A binder for this site on a putative quinol monooxygenase from Streptomyces faces a mixed chemical surface. Helices present glutamines and glutamates around a leucine, while neighboring strands carry several hydrophobic side chains and an arginine. The problem is to cover nonpolar surface without leaving nearby polar groups cut off from both water and hydrogen-bond partners.

The target sequence is: MTGGFALIARFELRDEAAADAFDALVDQMLADIKIHEPAALAYIVHTIPDEPMSRVFYELYEDQAAFDRHQEQRHAQCFLTEAEQHISALRVTFLHPDAGKCPTGI

The starting binder, a nanobody, is: QVQLQESGGGSVQAGGSLRLSCVASGSVFLLYRMDWYRQAPGKQRELVAGILLSGRADYGDFVKGRFTISRDNAKNTVYLQMDSLKPEDTAVYYCAAGYQVSPDEEYAYWGHGTQVTVSS

Modelled complex:
Amino acid sequence: MTGGFALIARFELRDEAAADAFDALVDQMLADIKIHEPAALAYIVHTIPDEPMSRVFYELYEDQAAFDRHQEQRHAQCFLTEAEQHISALRVTFLHPDAGKCPTGI
Amino acid sequence: QVQLQESGGGSVQAGGSLRLSCVASGSVFLLYRMDWYRQAPGKQRELVAGILLSGRADYGDFVKGRFTISRDNAKNTVYLQMDSLKPEDTAVYYCAAGYQVSPDEEYAYWGHGTQVTVSS
């Protein structure tokens, strides 16, 4: 995979109400990503079985520039700003795509 | 990539004031933390102040209300207003930024540092 850029973001939410509010913010941001960011090749939000306050984001972009453009989007900035109050912890791990079956279609 | 550039350091008499600035350049939007650390010769690097995207700030215990951190997200800039300076504040001050909420996690980016010298 030439030039692919990926990351995992693991969010821990403060409580159930915070998790519900966070999920609503995610829904708003995802709608805008789907419309405006064709270079975001995958943007998948996961829950974890038996960890109701955890969310794991897997993000795959065409390249670093696509990730940088994502960060500049108003919907991404609004999400992170409004999500802050609901988050108890966040860890980001950047990844180099190595091998695998890539998502197809949109 | 992101680069952090500090400015505003220098020499001042005890009781004086300085304002430090740190500008992030590159694709820096949405950095949750933009923080100031300091390191005096022979000492460990220590958190001076940290600030989140919302403007929520925390301070090292030694600050005791003398310093104020702020950020301008539109300019990707964090500031440290340092008042009532003491000789003990003499150190190199570093800007640090990252995507994490907690200051206990490793910062993705560090500045070069700016010297602050407070004379008696």

All structures and effects on binding described here are inferred by computation, not observed in experiments. Residues are numbered sequentially along each chain, not by an antibody scheme. Each step mutates the parent sequence, meaning the best binder so far, and CDR1, CDR2 and CDR3 are its three binding loops.

## Step 1: Tyr32Asn

In CDR1, Tyr32 lies against target Leu80, Glu84, Ile87 and Leu90 and hydrogen-bonds to the Leu80 backbone. What does Tyr32Asn do?

It is predicted to weaken binding and is dropped. No reliable pose emerges, but asparagine is probably too short and polar to replace a ring spanning this largely hydrophobic patch.

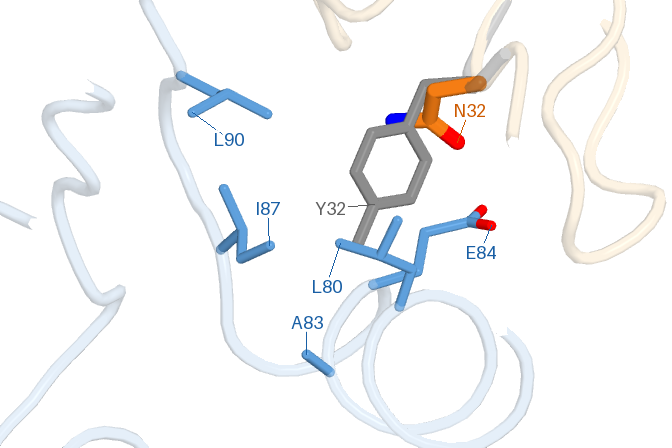
Tyr32Asn is overlaid on the parent pose near target Leu80, Glu84, Ile87 and Leu90, with the old side chain gray, the new one orange and target residues blue. Only one of the repeated predictions is pictured each time, with dashes for its possible hydrogen bonds; the description keeps to bonds found in a majority of the models.

## Step 2: Phe29Gln and Tyr107Glu

Phe29 in CDR1 rests on target Gln71, while Tyr107 in CDR3 has no consistent partner. How do Phe29Gln and Tyr107Glu fare together?

The pair ranks lower, so the starting design stays. The binder cannot be placed with confidence, and neither mutation can be blamed individually.

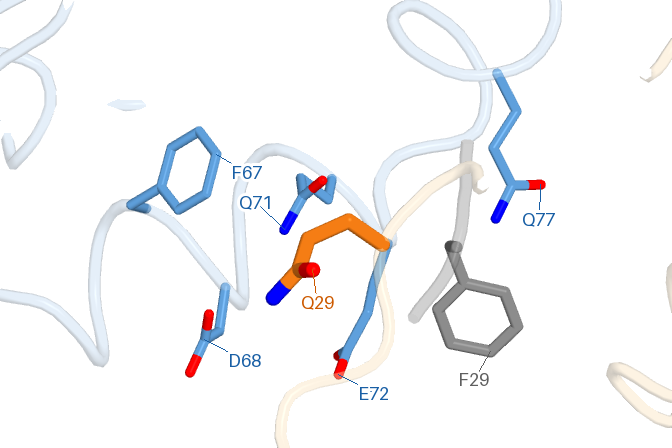
Phe29Gln is overlaid on the parent pose near target Gln71, Glu72 and Gln77.

## Step 3: Phe29Gln, Tyr99Phe and Val101Ser

Phe29 meets target Gln71; in CDR3, Tyr99 covers target Val92 and Phe94, and Val101 touches Ile87. What follows from Phe29Gln, Tyr99Phe and Val101Ser?

Predicted affinity rises, and all three enter the parent sequence. Gln29 only grazes target Glu72 and Gln77, and Phe99 keeps the tyrosine's partners. Ser101 sits against target Ala89 and Leu90, hydrogen-bonding to the Leu90 backbone through both its own backbone and its hydroxyl. Binder Gln100 gains a bond to the target's Val92 backbone. This pairing along the strand plausibly outweighs Tyr32's loss of its bond to target Leu80 and its contact with Ile87.

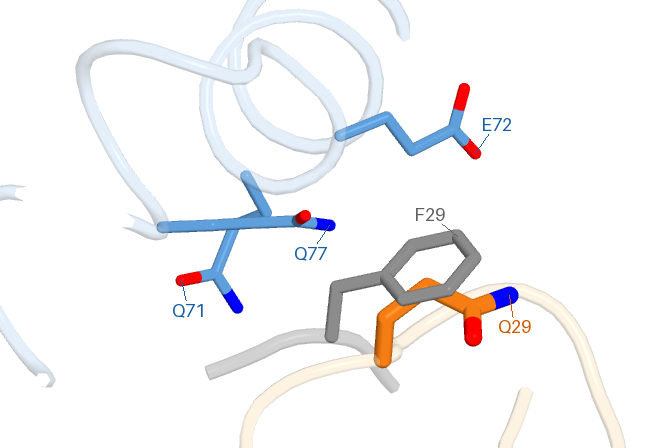
Phe29Gln is shown with target Gln71, Glu72 and Gln77.

## Step 4: Leu30Trp, Tyr32Phe and Phe99Val

Leu30 in CDR1 contacts target Gln77 and Leu80, Tyr32 contacts Glu84 and Leu90, and Phe99 contacts Val92 and Phe94. Where does a variant with Leu30Trp, Tyr32Phe and Phe99Val rank?

It ranks lower and is discarded. With no dependable pose, crowding by tryptophan, the missing hydroxyl and valine's shorter reach all remain possible causes.

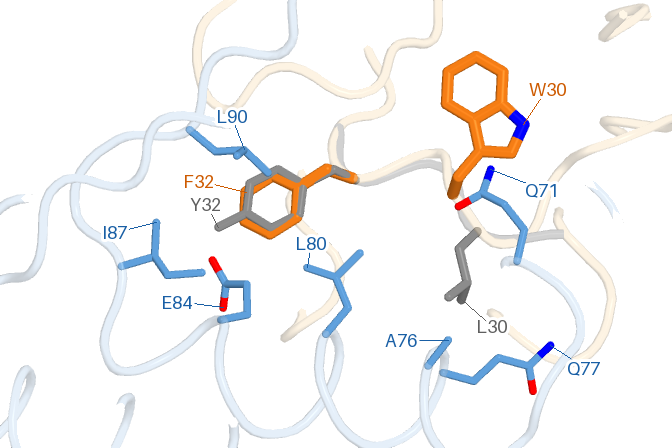
Leu30Trp and Tyr32Phe are overlaid on the parent pose near target Gln77, Leu80, Glu84 and Leu90.

## Step 5: Ser101Val

Ser101 touches target Ala89 and Leu90 and bonds to the Leu90 backbone. What happens when Ser101Val restores the original residue?

Predicted affinity falls, so serine stays. Valine returns to target Ile87, the pose shifts, and the bonds to target Leu90 and Val92 vanish. New contacts with target Gln71, Thr81 and Glu84 do not compensate. This single mutation suggests that serine holds CDR3 against the strand.

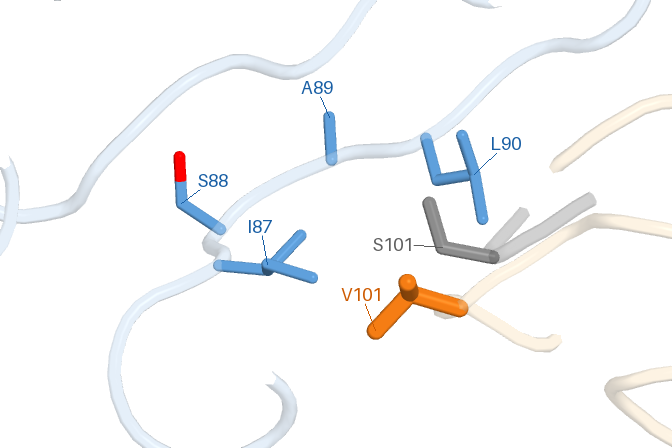
Ser101Val is shown with target Ile87, Ser88, Ala89 and Leu90.

## Step 6: Tyr107Glu

Tyr107 still makes no lasting contact with the target. How does Tyr107Glu perform alone?

It is predicted to be helpful and is carried forward. Glu107 has no steady partner either, so its contacts do not explain the gain. Elsewhere, binder Ser27 bonds to target Glu72, while Val28 touches Glu72 and bonds through its backbone to target Gln77. Both mutations from step 2 are now in the parent sequence, which suggests that their effect depends on the surrounding residues.

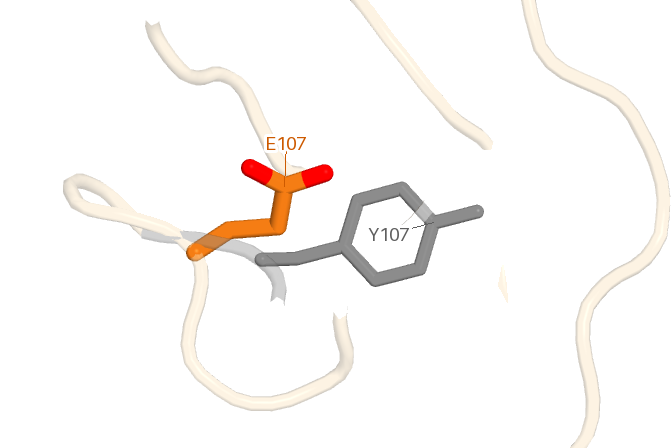
Tyr107Glu is shown with no target residue near enough to draw.

## Step 7: Tyr32Met, Ser54Lys and Arg56Tyr

Tyr32 touches target Glu84 and Leu90. In CDR2, Ser54 hydrogen-bonds to Glu84, and Arg56 forms a salt bridge with it, bonds to the target's Ile87 backbone and lies near target Arg14. What comes of Tyr32Met, Ser54Lys and Arg56Tyr?

The combination is predicted to weaken binding and is not kept. Met32 reaches target Leu80 and Leu90, and Lys54 gains a salt bridge to target Glu82, but Tyr56 merely brushes Glu84. CDR1's contacts also rearrange. Losing the side-chain bonds to Glu84 may cost more than the new bridge returns.

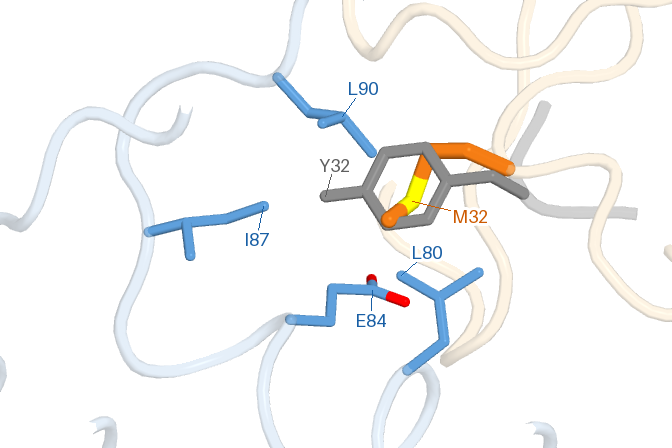
Tyr32Met is shown with target Leu80, Glu84, Ile87 and Leu90.

## Step 8: Gln29Phe, Leu30Ile and Ser101Ala

Gln29 now rests on target Gln71 and Leu30 on Gln77, while Ser101 bonds to target Leu90. What is the effect of Gln29Phe, Leu30Ile and Ser101Ala?

Predicted affinity falls sharply, and the parent sequence stands. There is no trustworthy pose to inspect. Alanine lacks the hydroxyl that bonds to the strand, a plausible cause, although the CDR1 mutations may contribute.

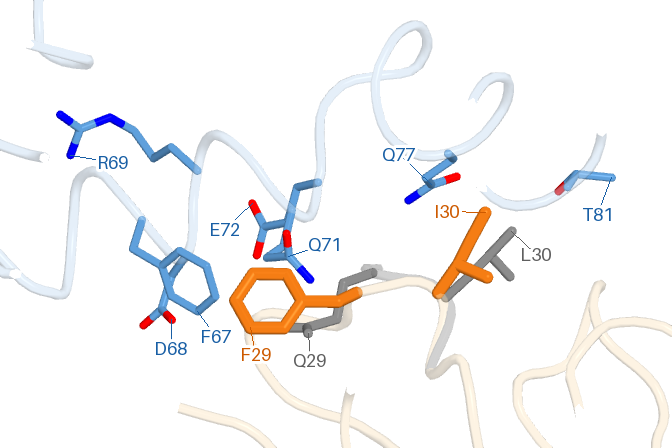
Gln29Phe and Leu30Ile are overlaid on the parent pose near target Gln71, Glu72 and Gln77.

## Step 9: Val28Thr and Gln100Gly

Val28 touches target Glu72 and bonds to Gln77; Gln100 lies against target Arg91 and Val92 and bonds to the latter's backbone. How do Val28Thr and Gln100Gly change the ranking?

The variant ranks higher and becomes the parent sequence. Thr28 keeps the backbone bond to Gln77, and Gly100 only skims target Leu90. Contacts are lost, so they do not explain the result. Glycine may let CDR3 bend more easily, or threonine may suit its polar surroundings.

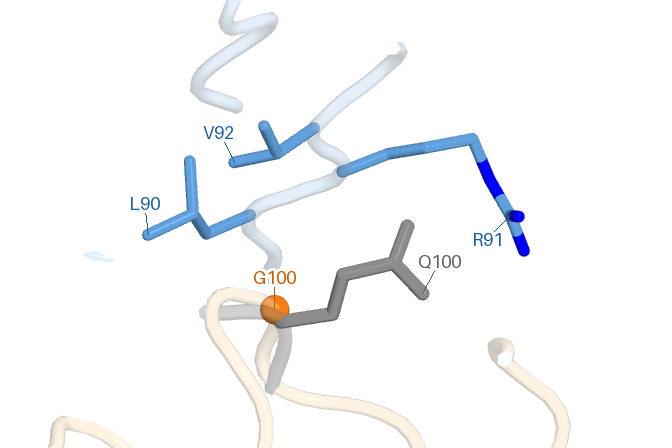
Gln100Gly is shown with target Leu90, Arg91 and Val92.

## Step 10: Gln29Gly, Leu30Ile and Phe99Trp

Gln29 and Leu30 meet target Gln71 and Gln77 respectively, and Phe99 now sits among target Phe67, Val92 and Phe94. What do Gln29Gly, Leu30Ile and Phe99Trp bring?

Together they are predicted to be harmful, and none is kept. Gly29 bonds through its backbone to target Glu72, and Ile30 adds target Leu80, but Trp99 loses Phe67. Binder Ser27 switches from Glu72 to target Asp68, and Thr28 loses its bond to Gln77. Either the rearranged CDR1 or the larger ring could be responsible.

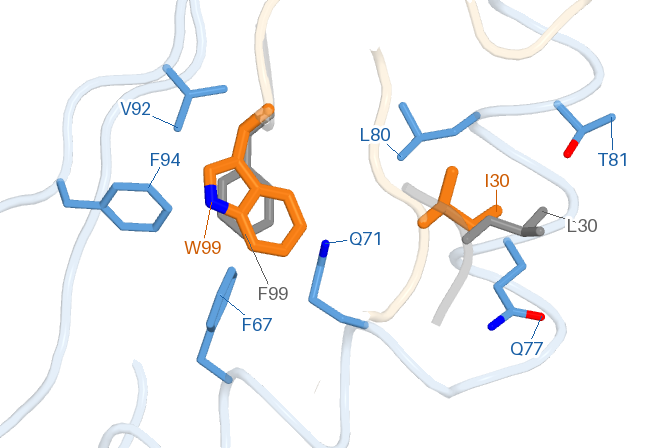
Phe99Trp and Leu30Ile are shown with target Phe67, Gln77, Leu80, Val92 and Phe94.

## Step 11: Gln29Ser and Phe99Trp

With Gln29 on target Gln71 and Phe99 on target Phe67, Val92 and Phe94, how do Gln29Ser and Phe99Trp compare?

They rank lower and are set aside. Both new residues keep the old partners, and Trp99 adds Gln71, so the contacts offer no clear reason. Tryptophan appears in two lower-ranking variants, hinting at a poorer fit, but neither isolates it.

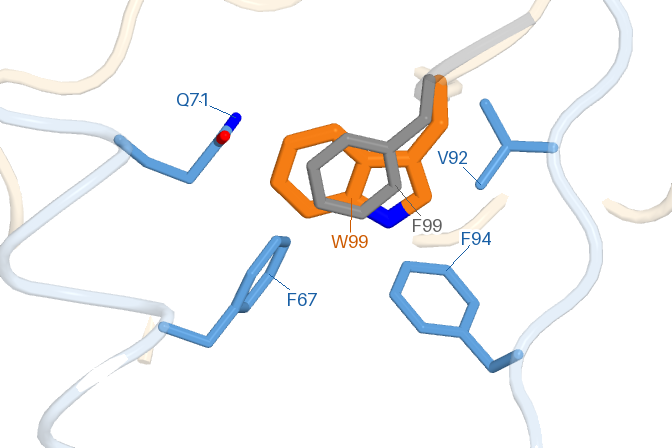
Phe99Trp is shown with target Phe67, Gln71, Val92 and Phe94.

## Step 12: Leu30Arg and Gly100Arg

Leu30 leans on target Gln77, and Gly100 hardly reaches target Leu90. What results from Leu30Arg and Gly100Arg?

They are predicted to weaken binding greatly and are rejected. No convincing pose is found. Long, charged side chains may be hard to accommodate here, and replacing glycine also restricts the backbone beside Ser101.

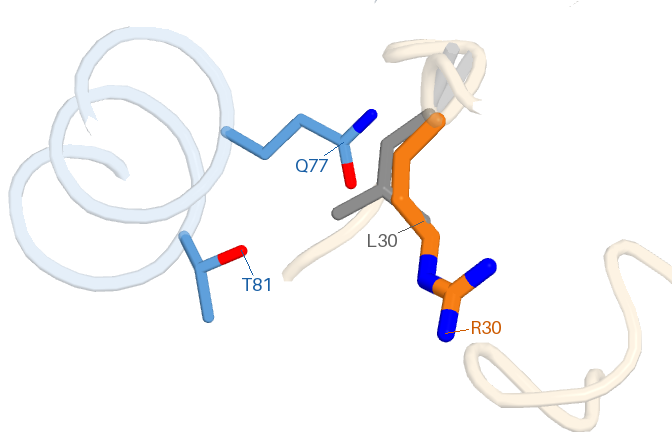
Leu30Arg is overlaid on the parent pose near target Gln77 and Thr81.

## Step 13: Phe99Thr

Phe99 contacts target Phe67, Val92 and Phe94. What does Phe99Thr do on its own?

Predicted affinity falls steeply, so phenylalanine remains. The variant's pose is uncertain, but a small, polar threonine probably cannot cover this hydrophobic cluster as a ring does. That reading also fits the valine variant in step 4.

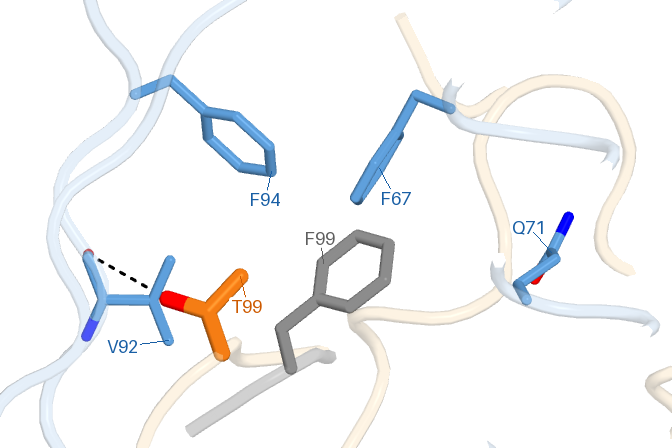
Phe99Thr is shown with target Phe67, Gln71, Val92 and Phe94.

## Step 14: Leu31Phe and Arg56Lys

Leu31 in CDR1 has no regular partner. Arg56 bonds to target Glu84 and the Ile87 backbone, close to the like charge of target Arg14. How do Leu31Phe and Arg56Lys fare?

They are predicted to strengthen binding, and both join the parent sequence. Phe31 makes no steady contact, and Lys56 loses arginine's bonds while staying near Arg14. However, the backbones of binder Leu53 and Ser54 now bond to Glu84, and Tyr32 regains Ile87. CDR2 may settle better around the glutamate, though neither mutation can take sole credit.

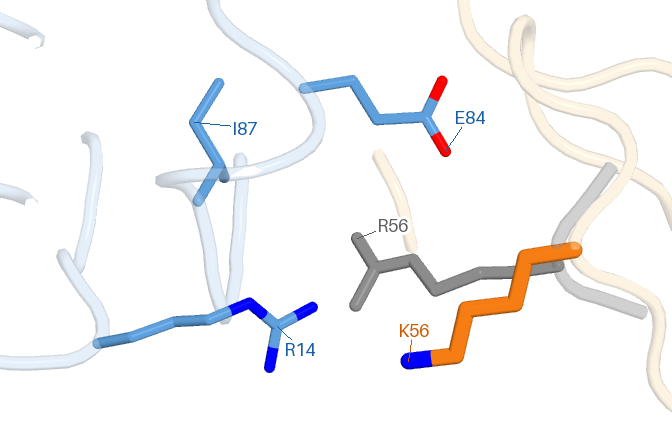
Arg56Lys is shown with target Arg14, Glu84 and Ile87.

## Step 15: Leu53His

Leu53 in CDR2 presses against target Leu80 and bonds through its backbone to Glu84. Where does Leu53His rank?

It ranks far lower, and leucine is retained. His53 still touches Leu80 and gains a hydrogen bond to target Thr81, but the bond to Glu84 disappears, and binder Tyr32 trades target Ile87 for Leu80. A polar ring seems to fit this spot poorly, even with a new hydrogen bond.

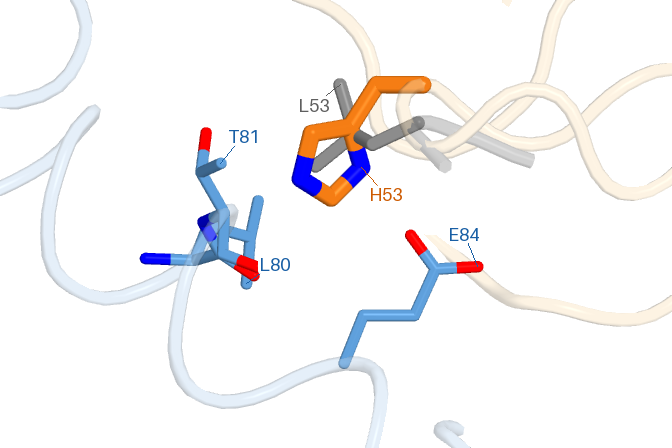
Leu53His is shown with target Leu80, Thr81 and Glu84.

## Step 16: Leu53Met and Glu105Ser

Leu53 engages target Leu80 and Glu84, while Glu105 in CDR3 lies against target Arg91. What is the outcome of Leu53Met with Glu105Ser?

Predicted affinity falls, leaving the parent sequence unchanged. Met53 preserves leucine's contacts and adds target Thr81, whereas Ser105 scarcely meets Arg91. The cost could come from methionine's flexibility or from removing a negative charge beside the arginine.

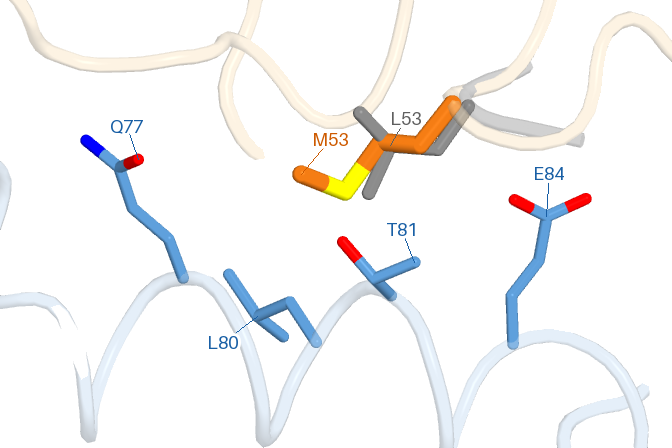
Leu53Met is shown with target Gln77, Leu80, Thr81 and Glu84.

## Step 17: Leu52Tyr and Leu53Lys

Leu52 in CDR2 flanks target Glu84, and Leu53 bonds to that glutamate while covering target Leu80. What happens with Leu52Tyr and Leu53Lys?

The pair is predicted to be very harmful and is dropped. No pose is well defined. Although lysine could in principle attract Glu84, its charge may suit Leu80 poorly, and tyrosine may crowd the loop.

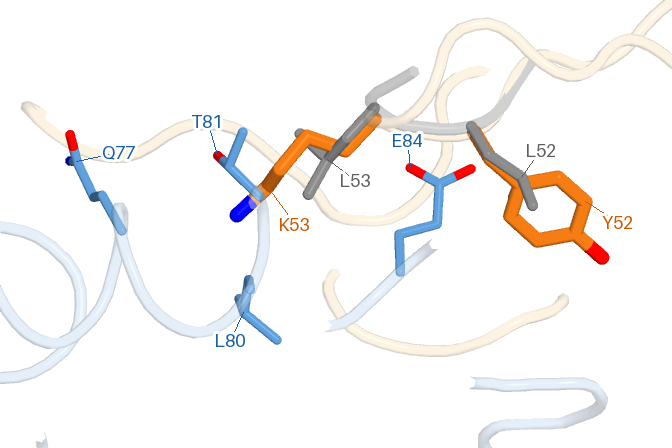
Leu53Lys and Leu52Tyr are overlaid on the parent pose near target Leu80, Thr81 and Glu84.

## Step 18: Leu30Phe, Gly100Tyr and Tyr109Asn

Leu30 contacts target Gln77, while Gly100 and Tyr109 in CDR3 just brush target Leu90 and Gln64 respectively. How does the design respond to Leu30Phe, Gly100Tyr and Tyr109Asn?

It ranks far lower, and the mutations are discarded. The binder adopts a different pose, with Phe30 on target Phe67, Gln71 and Phe94, Tyr100 on target Ala89, and Asn109 without a stable partner. The added rings may not fit the earlier arrangement.

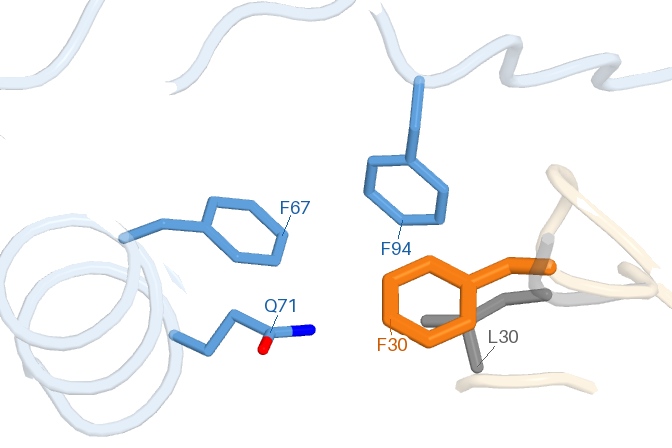
Leu30Phe is shown near target Phe67, Gln71 and Phe94, with the parent binder overlaid on the new pose.

## Step 19: Asp104Ser

Asp104 in CDR3 has no persistent target contact. What does Asp104Ser change?

It is predicted to be harmless, ranking about the same, and the parent sequence is retained. Ser104 likewise has no steady partner, which probably explains the tolerance.

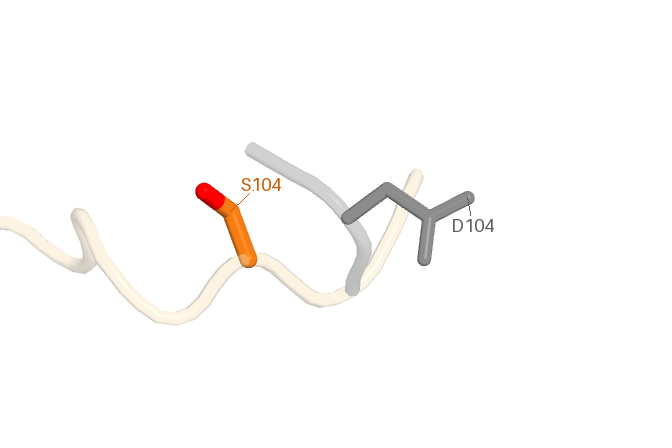
Asp104Ser is shown with no target residue near enough to draw.

## The final design

The best design comes from step 14 and ranks far higher than the start, with a confidently predicted interface. It carries Val28Thr, Phe29Gln, Leu31Phe, Arg56Lys, Tyr99Phe, Gln100Gly, Val101Ser and Tyr107Glu.

Its sequence is: QVQLQESGGGSVQAGGSLRLSCVASGSTQLFYRMDWYRQAPGKQRELVAGILLSGKADYGDFVKGRFTISRDNAKNTVYLQMDSLKPEDTAVYYCAAGFGSSPDEEEAYWGHGTQVTVSS

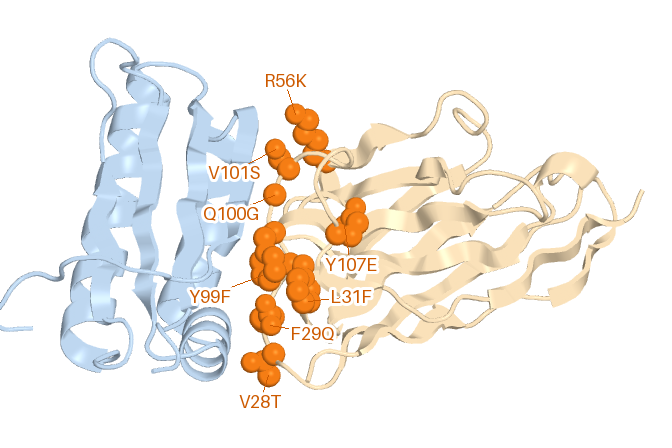
The final complex is shown with the target pale blue, the binder pale orange and side chains that differ from the start as orange spheres.

## What this target wants

Along the target's strands, the predictions favor phenylalanine at binder position 99, covering Phe67, Val92 and Phe94, and serine at 101, bonding to the Leu90 backbone. On the helical side, they favor binder Tyr32 across target Glu84, Ile87 and Leu90, and a hydrophobic Leu53 on target Leu80. Single mutations support all four choices.

Around this core, the favored design holds target Glu84 with the CDR2 backbone and the Ser54 hydroxyl, while binder residues 27 to 30 meet target Gln71, Glu72 and Gln77. Glutamate at 107 is predicted to help without steady contact; the support for glycine at 100 comes only from combined mutations.

The predictions disfavor small polar replacements at binder positions 32 and 99, valine at 101 and histidine at 53. Less certainly, they also disfavor tryptophan at 99, lysine at 53, and aromatic or arginine side chains at 30 and 100. An extra hydrogen bond or salt bridge does not appear to pay when it disturbs the bonds to target Glu84 or Leu90.